# Mutating a minibinder against a uracil-DNA glycosylase-like protein

The target is a uracil-DNA glycosylase-like domain-containing protein from Actinomycetota.

Target sequence: MTTLADLLRPGLAAVTVGVNPAPISVAAGHYYQGAAGQTFYRRLAAVGLLPPGSGYEDDRAYAGGVGFSDVVKRPTRKAEEVDKSELAYGRALLEDKLTQVGTQLVIFTFKKAATALLGDFPGHGLLSPTRQLAGARVFVMPGPYEKSDRTARALEELKHHLLTESS

Starting binder, 73 residues: MSKKKRKIRKKIEILKEAKSLSSLRYLVEEFAERDISDPEVREKLRKVAEIENFEEARREAIKVLREFGKKLK

Here is the predicted structure of the unmutated complex.
Amino acid sequence: MTTLADLLRPGLAAVTVGVNPAPISVAAGHYYQGAAGQTFYRRLAAVGLLPPGSGYEDDRAYAGGVGFSDVVKRPTRKAEEVDKSELAYGRALLEDKLTQVGTQLVIFTFKKAATALLGDFPGHGLLSPTRQLAGARVFVMPGPYEKSDRTARALEELKHHLLTESS
Amino acid sequence: MSKKKRKIRKKIEILKEAKSLSSLRYLVEEFAERDISDPEVREKLRKVAEIENFEEARREAIKVLREFGKKLK
């Protein structure tokens, strides 16, 4: 099966997690290709997690300290094609991966990944310190169609968190 | 029960929840690639991924894991 390899190492500031790779991203060999992915990368840049430069955004973000993984590695056109058995296995595997690299922050790309792993939808933005995953704080990226003021508040919250953690 | 035996039981539970041939094949391949070091068991799981009928494939995958679990005592 052809898929996207994890971009994981110790010392990452955050790890981004989606449900599974899209076929267009697998074909490119890079994370989050397409219009929704462009929005996600603009938001990473806004909070200081995507260095400027040339080349693919996932490579640039990874060099800057942001990892990339998926709950399930099987590519599908729609995340809904991934079933609960795959998510159950993927969650356990992801928790082991996150524990091994020791990341302190997980960014779910959209609510689908967060809902799949946490149960009920936990809300957008930086979750309560009691809602951790493998010892990491959790941020849920608002969807591309969420109201702009809600998105701006979530991104400011994340930016503030990142600045206080670097102290 | 041993930690390895518990991990095999968890895999069987996961396989019981699979709803499609595509999902089952993915899981079986992941188990063979990531979780199982025994070469005979890995080969048996890879052969299960070639089965075309979903219910037959799931039964065979569970059977392979049950037999392996018995050997772990």

The target's site combines a helical face (Ser85, Glu86, Tyr89, Ala92, Leu93, Lys97) with loop residues (Met1, Val72, Lys73, Arg74, Asp83). All structures and outcomes here are computed at the interface, not measured. Each candidate is compared with the reference, the best design so far.

## S22M + Y26R

On the binder's second helix, Ser22 grazes target Arg74, while Tyr26 packs against target Met1, Val72, Lys73, Arg74 and Glu86 and hydrogen-bonds to the Lys73 backbone. How do these mutations affect binding?

Predicted binding strength falls sharply. No reliable pose emerges, plausibly because arginine replaces a well-packed ring with positive charge near target Lys73 and Arg74, though Met22 may contribute.

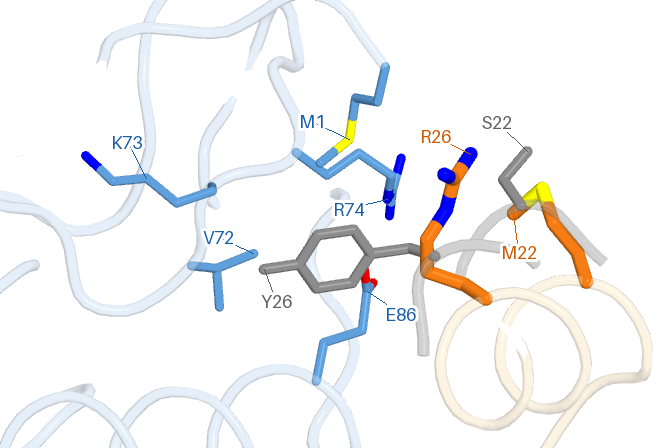
Y26R + S22M near target Met1, Val72, Lys73, Arg74 and Glu86, with old side chains gray, new ones orange and target residues blue. In every panel, a dashed line is a polar contact in that particular model; only those that persist from model to model count as bonds in the text.

## S22K + S23A

Beside binder Ser22, Ser23 hydrogen-bonds to target Arg74, Asp83 and Glu86. True or false: this pair strengthens binding?

True, predicted binding improves, and this becomes the reference. Lys22 still only brushes target Arg74, while Ala23 packs against target Asp83 and Glu86. A small nonpolar group may fit here without the cost of stripping water from a hydroxyl, but neither mutation is tested alone.

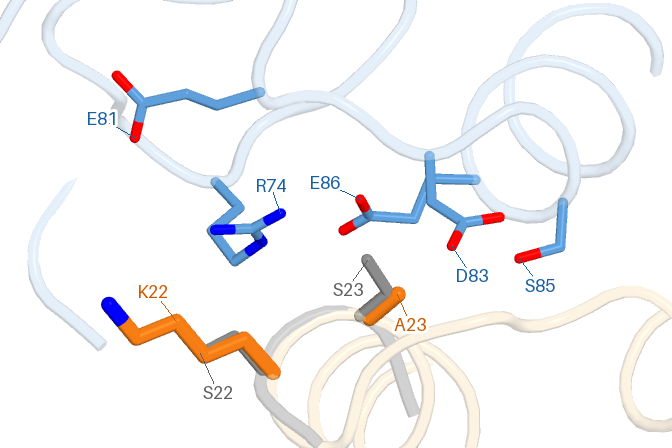
S22K + S23A beside target Arg74, Asp83 and Glu86.

## K22R + F31M

Binder Lys22 skims target Arg74, and Phe31, farther along the helix, rests on target Tyr89. Is this candidate stronger or weaker than the reference?

Much weaker, by prediction. Arg22 presses against target Arg74, suggesting charge repulsion. Met31 still meets target Tyr89, but binder Arg34 and Asp35 lose their packing on target Leu93 and Tyr89, respectively.

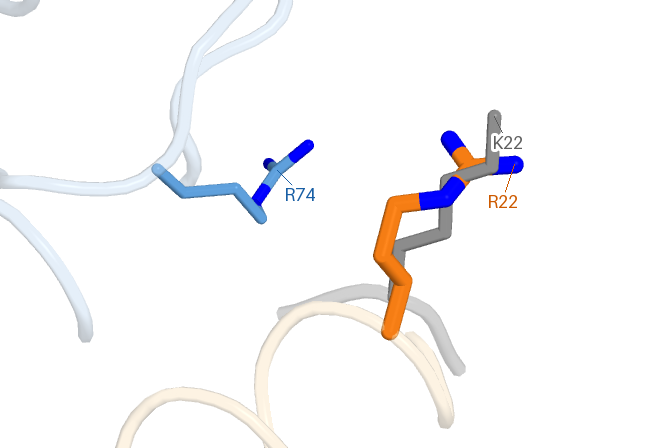
K22R beside target Arg74.

## E17N + L27A

Glu17, on the binder's first helix, grazes target Asp83 and Ser85. Leu27, on its second, nestles against target Ser85, Glu86 and Tyr89. Does swapping these change the binder's hold?

Yes, the modelled hold is far looser, with no dependable pose. Alanine probably leaves a gap where leucine fills the interface.

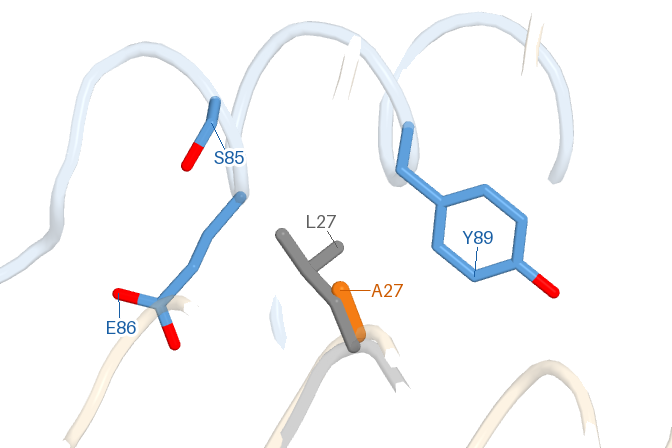
L27A overlaid on the reference pose, with target Ser85, Glu86 and Tyr89.

## E17A + L27F

The same binder residues change, peripheral Glu17 and closely packed Leu27. Could these replacements tighten the hold?

No, a much looser hold is predicted. Phe27 keeps leucine's partners, and binder Tyr26 and Glu30 gain contacts with target Tyr89. However, binder Ile14 leaves target Ser85, and Tyr26 stops packing on target Lys73. The larger ring may displace its neighbours.

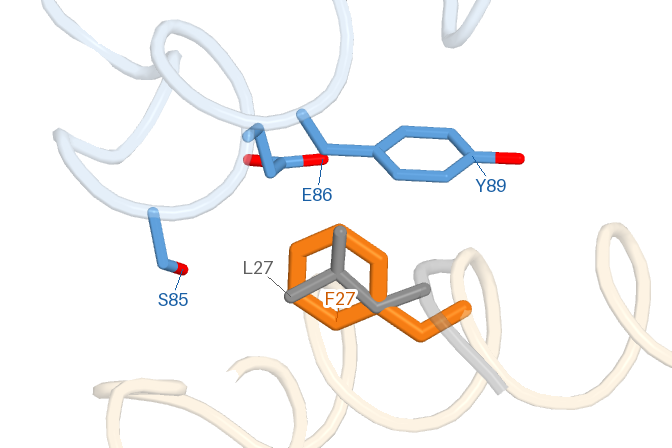
L27F against target Ser85, Glu86 and Tyr89.

## I14F + D35E

Ile14, on the binder's first helix, packs against target Ser85 and Tyr89. Asp35, on its second, touches and hydrogen-bonds to that tyrosine. Where does this candidate stand?

Behind the reference in predicted binding. Glu35 preserves aspartate's contacts, but Phe14 trades target Ser85 for Ala88, and binder Leu27 also loses Ser85. Extra bulk may pry the helices apart there.

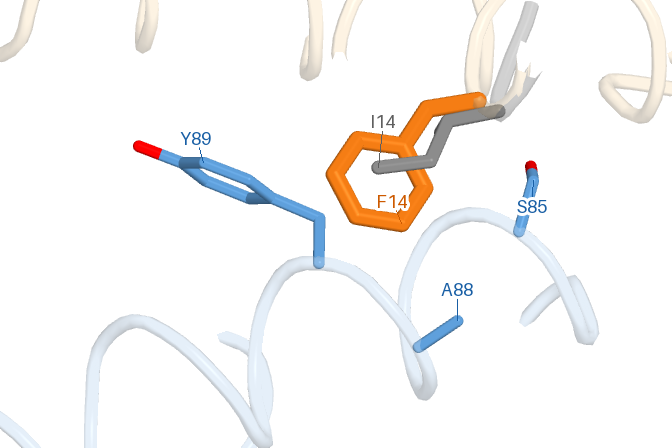
I14F near target Ser85, Ala88 and Tyr89.

## L27F + F31Y

Binder Leu27 and Phe31, a helical turn apart, both lean on target Tyr89. What is the impact of replacing them?

Computed binding strength drops steeply, and the pose is uncertain. Crowding at position 27 is again plausible, and the added hydroxyl's role cannot be separated from it.

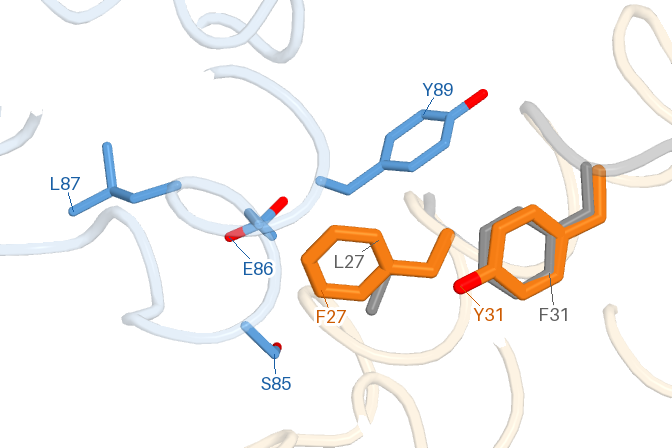
L27F + F31Y overlaid on the reference pose, with target Ser85, Glu86 and Tyr89.

## L27F + R34N

Binder Leu27 sits against the target helix, while Arg34 packs on target Leu93, near the like charge of Lys97. True or false: these mutations improve binding?

False; predicted binding is far weaker, without a trustworthy pose. Any relief of repulsion appears insufficient to offset Phe27 or the loss of arginine's long chain.

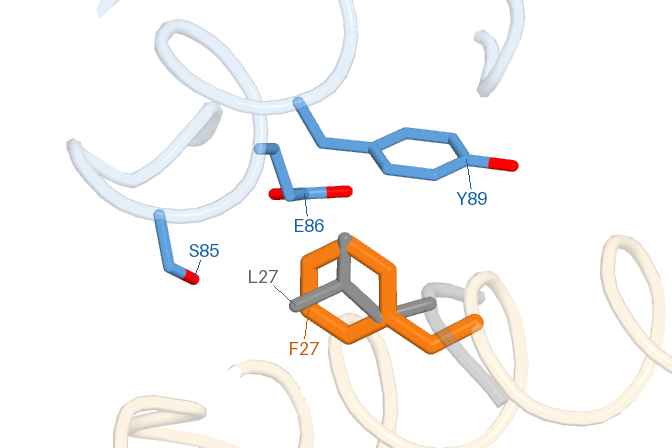
L27F with target Ser85, Glu86 and Tyr89.

## I14Q + L27Y

From separate binder helices, Ile14 and Leu27 both touch target Ser85 and Tyr89. Do these mutations make a stronger binder or a weaker one?

A far weaker one is expected, and its placement is unresolved. Replacing both aliphatic side chains with more polar ones probably spoils their shared hydrophobic patch.

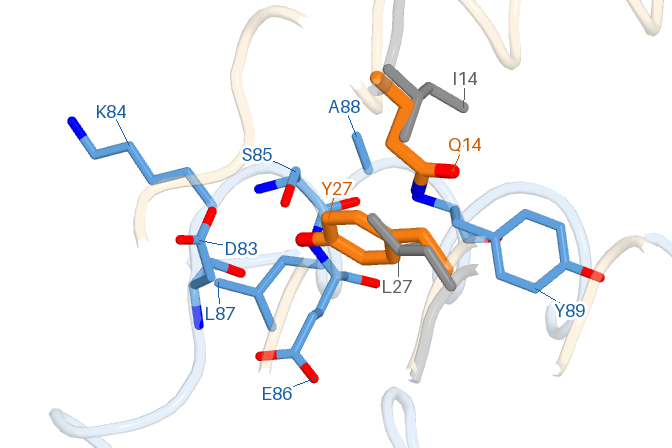
I14Q + L27Y overlaid on the reference pose, with target Ser85, Glu86 and Tyr89.

## A23K + L27Y

Binder Ala23 lies against target Asp83 and Glu86, and Leu27 shares that glutamate. With these mutations, does the binder hold on differently?

Yes, it loses much of its predicted hold. Lys23 forms salt bridges with both acids but approaches target Arg74, and Tyr27 hydrogen-bonds to target Glu86. The pose shifts, costing binder Lys19 its backbone bond to target Asp83 and Tyr26 its packing on target Val72 and Lys73. The new polar contacts seemingly cannot repay the disrupted fit.

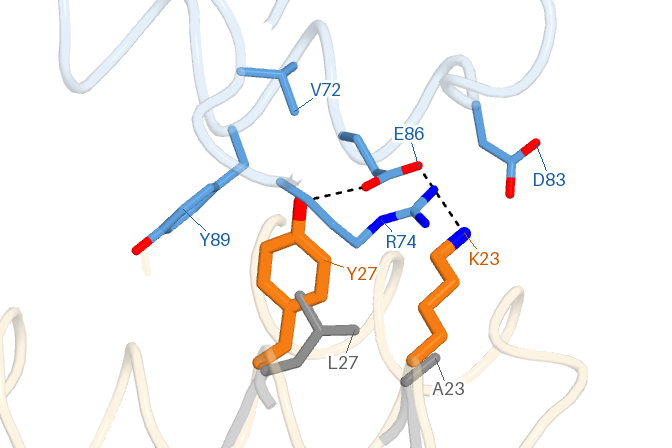
A23K + L27Y near target Arg74, Asp83, Glu86 and Tyr89, with the old binder superimposed on the new pose.

## A18G + F31M

Ala18, in the binder's loop, brushes target Asp83 and Ser85, and Phe31 packs on target Tyr89. Could this pair grip more tightly?

No, the modelled grip loosens. Gly18 keeps the same faint contacts. As in the earlier Met31 candidate, binder Arg34 and Asp35 lose their packing, suggesting that phenylalanine helps seat this end of the helix.

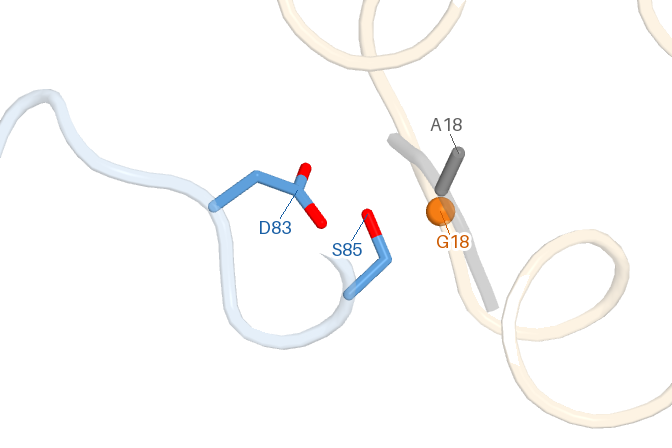
A18G near target Asp83 and Ser85.

## I14T + A18L

Binder Ile14 spans target Ser85 and Tyr89, while Ala18 only skirts the site. How does this candidate compare with the reference?

It is predicted to fall far behind. Leu18 reaches target Asp83 and binder Lys22 packs on target Arg74, but Thr14 misses target Tyr89 and binder Leu27 leaves target Ser85. Threonine may be too small and polar, and leucine is an unlikely partner for a carboxylate.

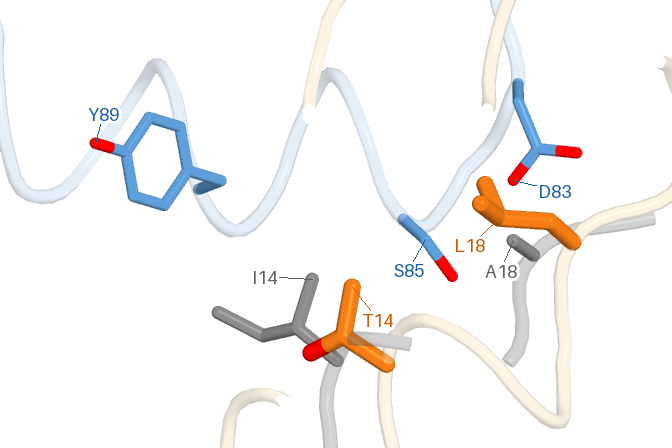
I14T + A18L near target Asp83, Ser85 and Tyr89.

## K11H + E30D

Lys11, on the binder's first helix, has no lasting target contact. Glu30, on its second, packs against target Tyr89. What do these mutations do to binding?

Predicted binding strength rises, making this the new reference. His11 packs on target Tyr89, while Asp30 keeps its packing and adds a hydrogen bond to it. Binder Phe31 now bonds to that tyrosine through a backbone contact, and Asp35 lets go. A ring and a shorter acid may enclose the tyrosine better, though their shares are unknown.

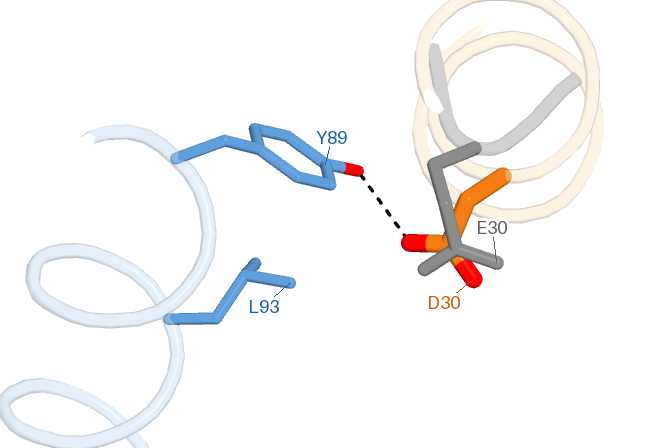
E30D near target Tyr89 and Leu93.

## S20N + F31L

Ser20, in the binder's loop, grazes target Asp83, and Phe31 has its backbone hydrogen bond with target Tyr89. True or false: this pair binds better?

False; computed binding is much weaker, with no credible pose. The contacts do not explain this, since leucine could make the same backbone bond.

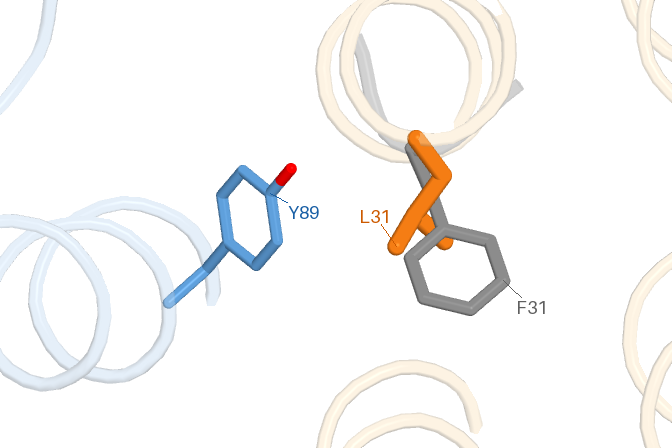
F31L beside target Tyr89.

## A18Y + Y26Q

Binder Ala18 sits at the site's edge, while Tyr26 covers target Met1, Val72, Lys73, Arg74 and Glu86. Is the result stronger or weaker?

Far weaker in the prediction, which settles on no firm pose. Glutamine, like arginine earlier, probably cannot replace the broad ring, although Tyr18 could also crowd the loop.

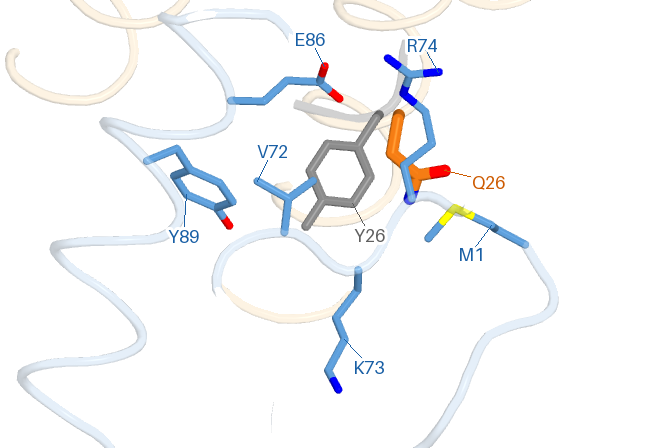
Y26Q overlaid on the reference pose, with target Met1, Val72, Lys73, Arg74 and Glu86.

## E17H + D30L

Binder Glu17 brushes target Asp83 and Ser85, and Asp30 touches and hydrogen-bonds to target Tyr89. Does swapping them alter the hold?

Yes, the predicted hold weakens. His17 stays peripheral, and Leu30 packs on the tyrosine without hydrogen bonding. Binder Phe31 loses its backbone bond as Asp35 regains its contacts, suggesting that Asp30 helps organize this region.

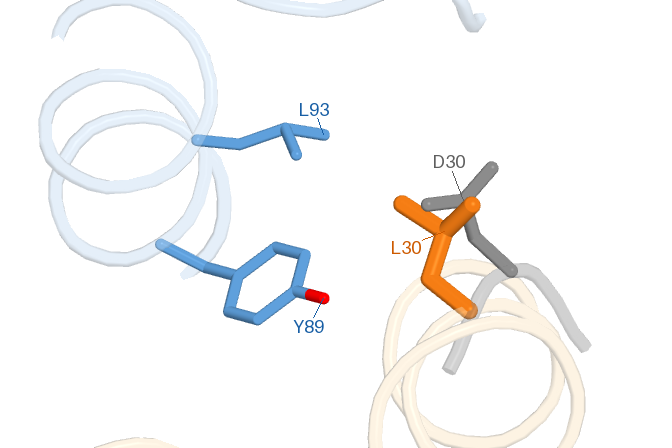
D30L near target Tyr89 and Leu93.

## What this target wants

The best design carries K11H + S22K + S23A + E30D. It is predicted to bind far better than the start, with a confidently modelled interface.

Final sequence: MSKKKRKIRKHIEILKEAKSLKALRYLVEDFAERDISDPEVREKLRKVAEIENFEEARREAIKVLREFGKKLK

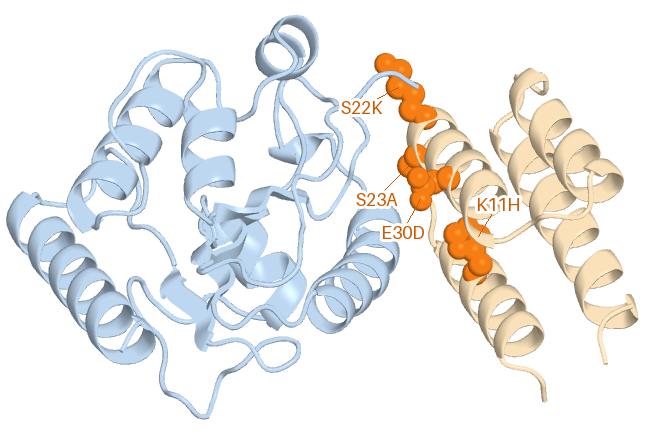
The final complex, with the target pale blue, the binder pale orange and mutated side chains as orange spheres.

The predictions favor surrounding target Tyr89 with a ring at binder position 11, branched aliphatic side chains at 14 and 27, a short acid at 30 and phenylalanine at 31. Toward the target's loops, they favor a broad aromatic at binder position 26, a small residue at 23 and the Lys19 backbone bond to target Asp83. At the margins, binder Arg34 covers target Leu93, and Glu29 hydrogen-bonds to the target Met1 backbone.

They disfavor shrinking Leu27 or making it aromatic, replacing Tyr26 or Phe31 with nonaromatic residues, adding bulk or polarity at binder position 14, and pushing positive charge against target Arg74. Because mutations come in pairs, each single-position preference remains an inference.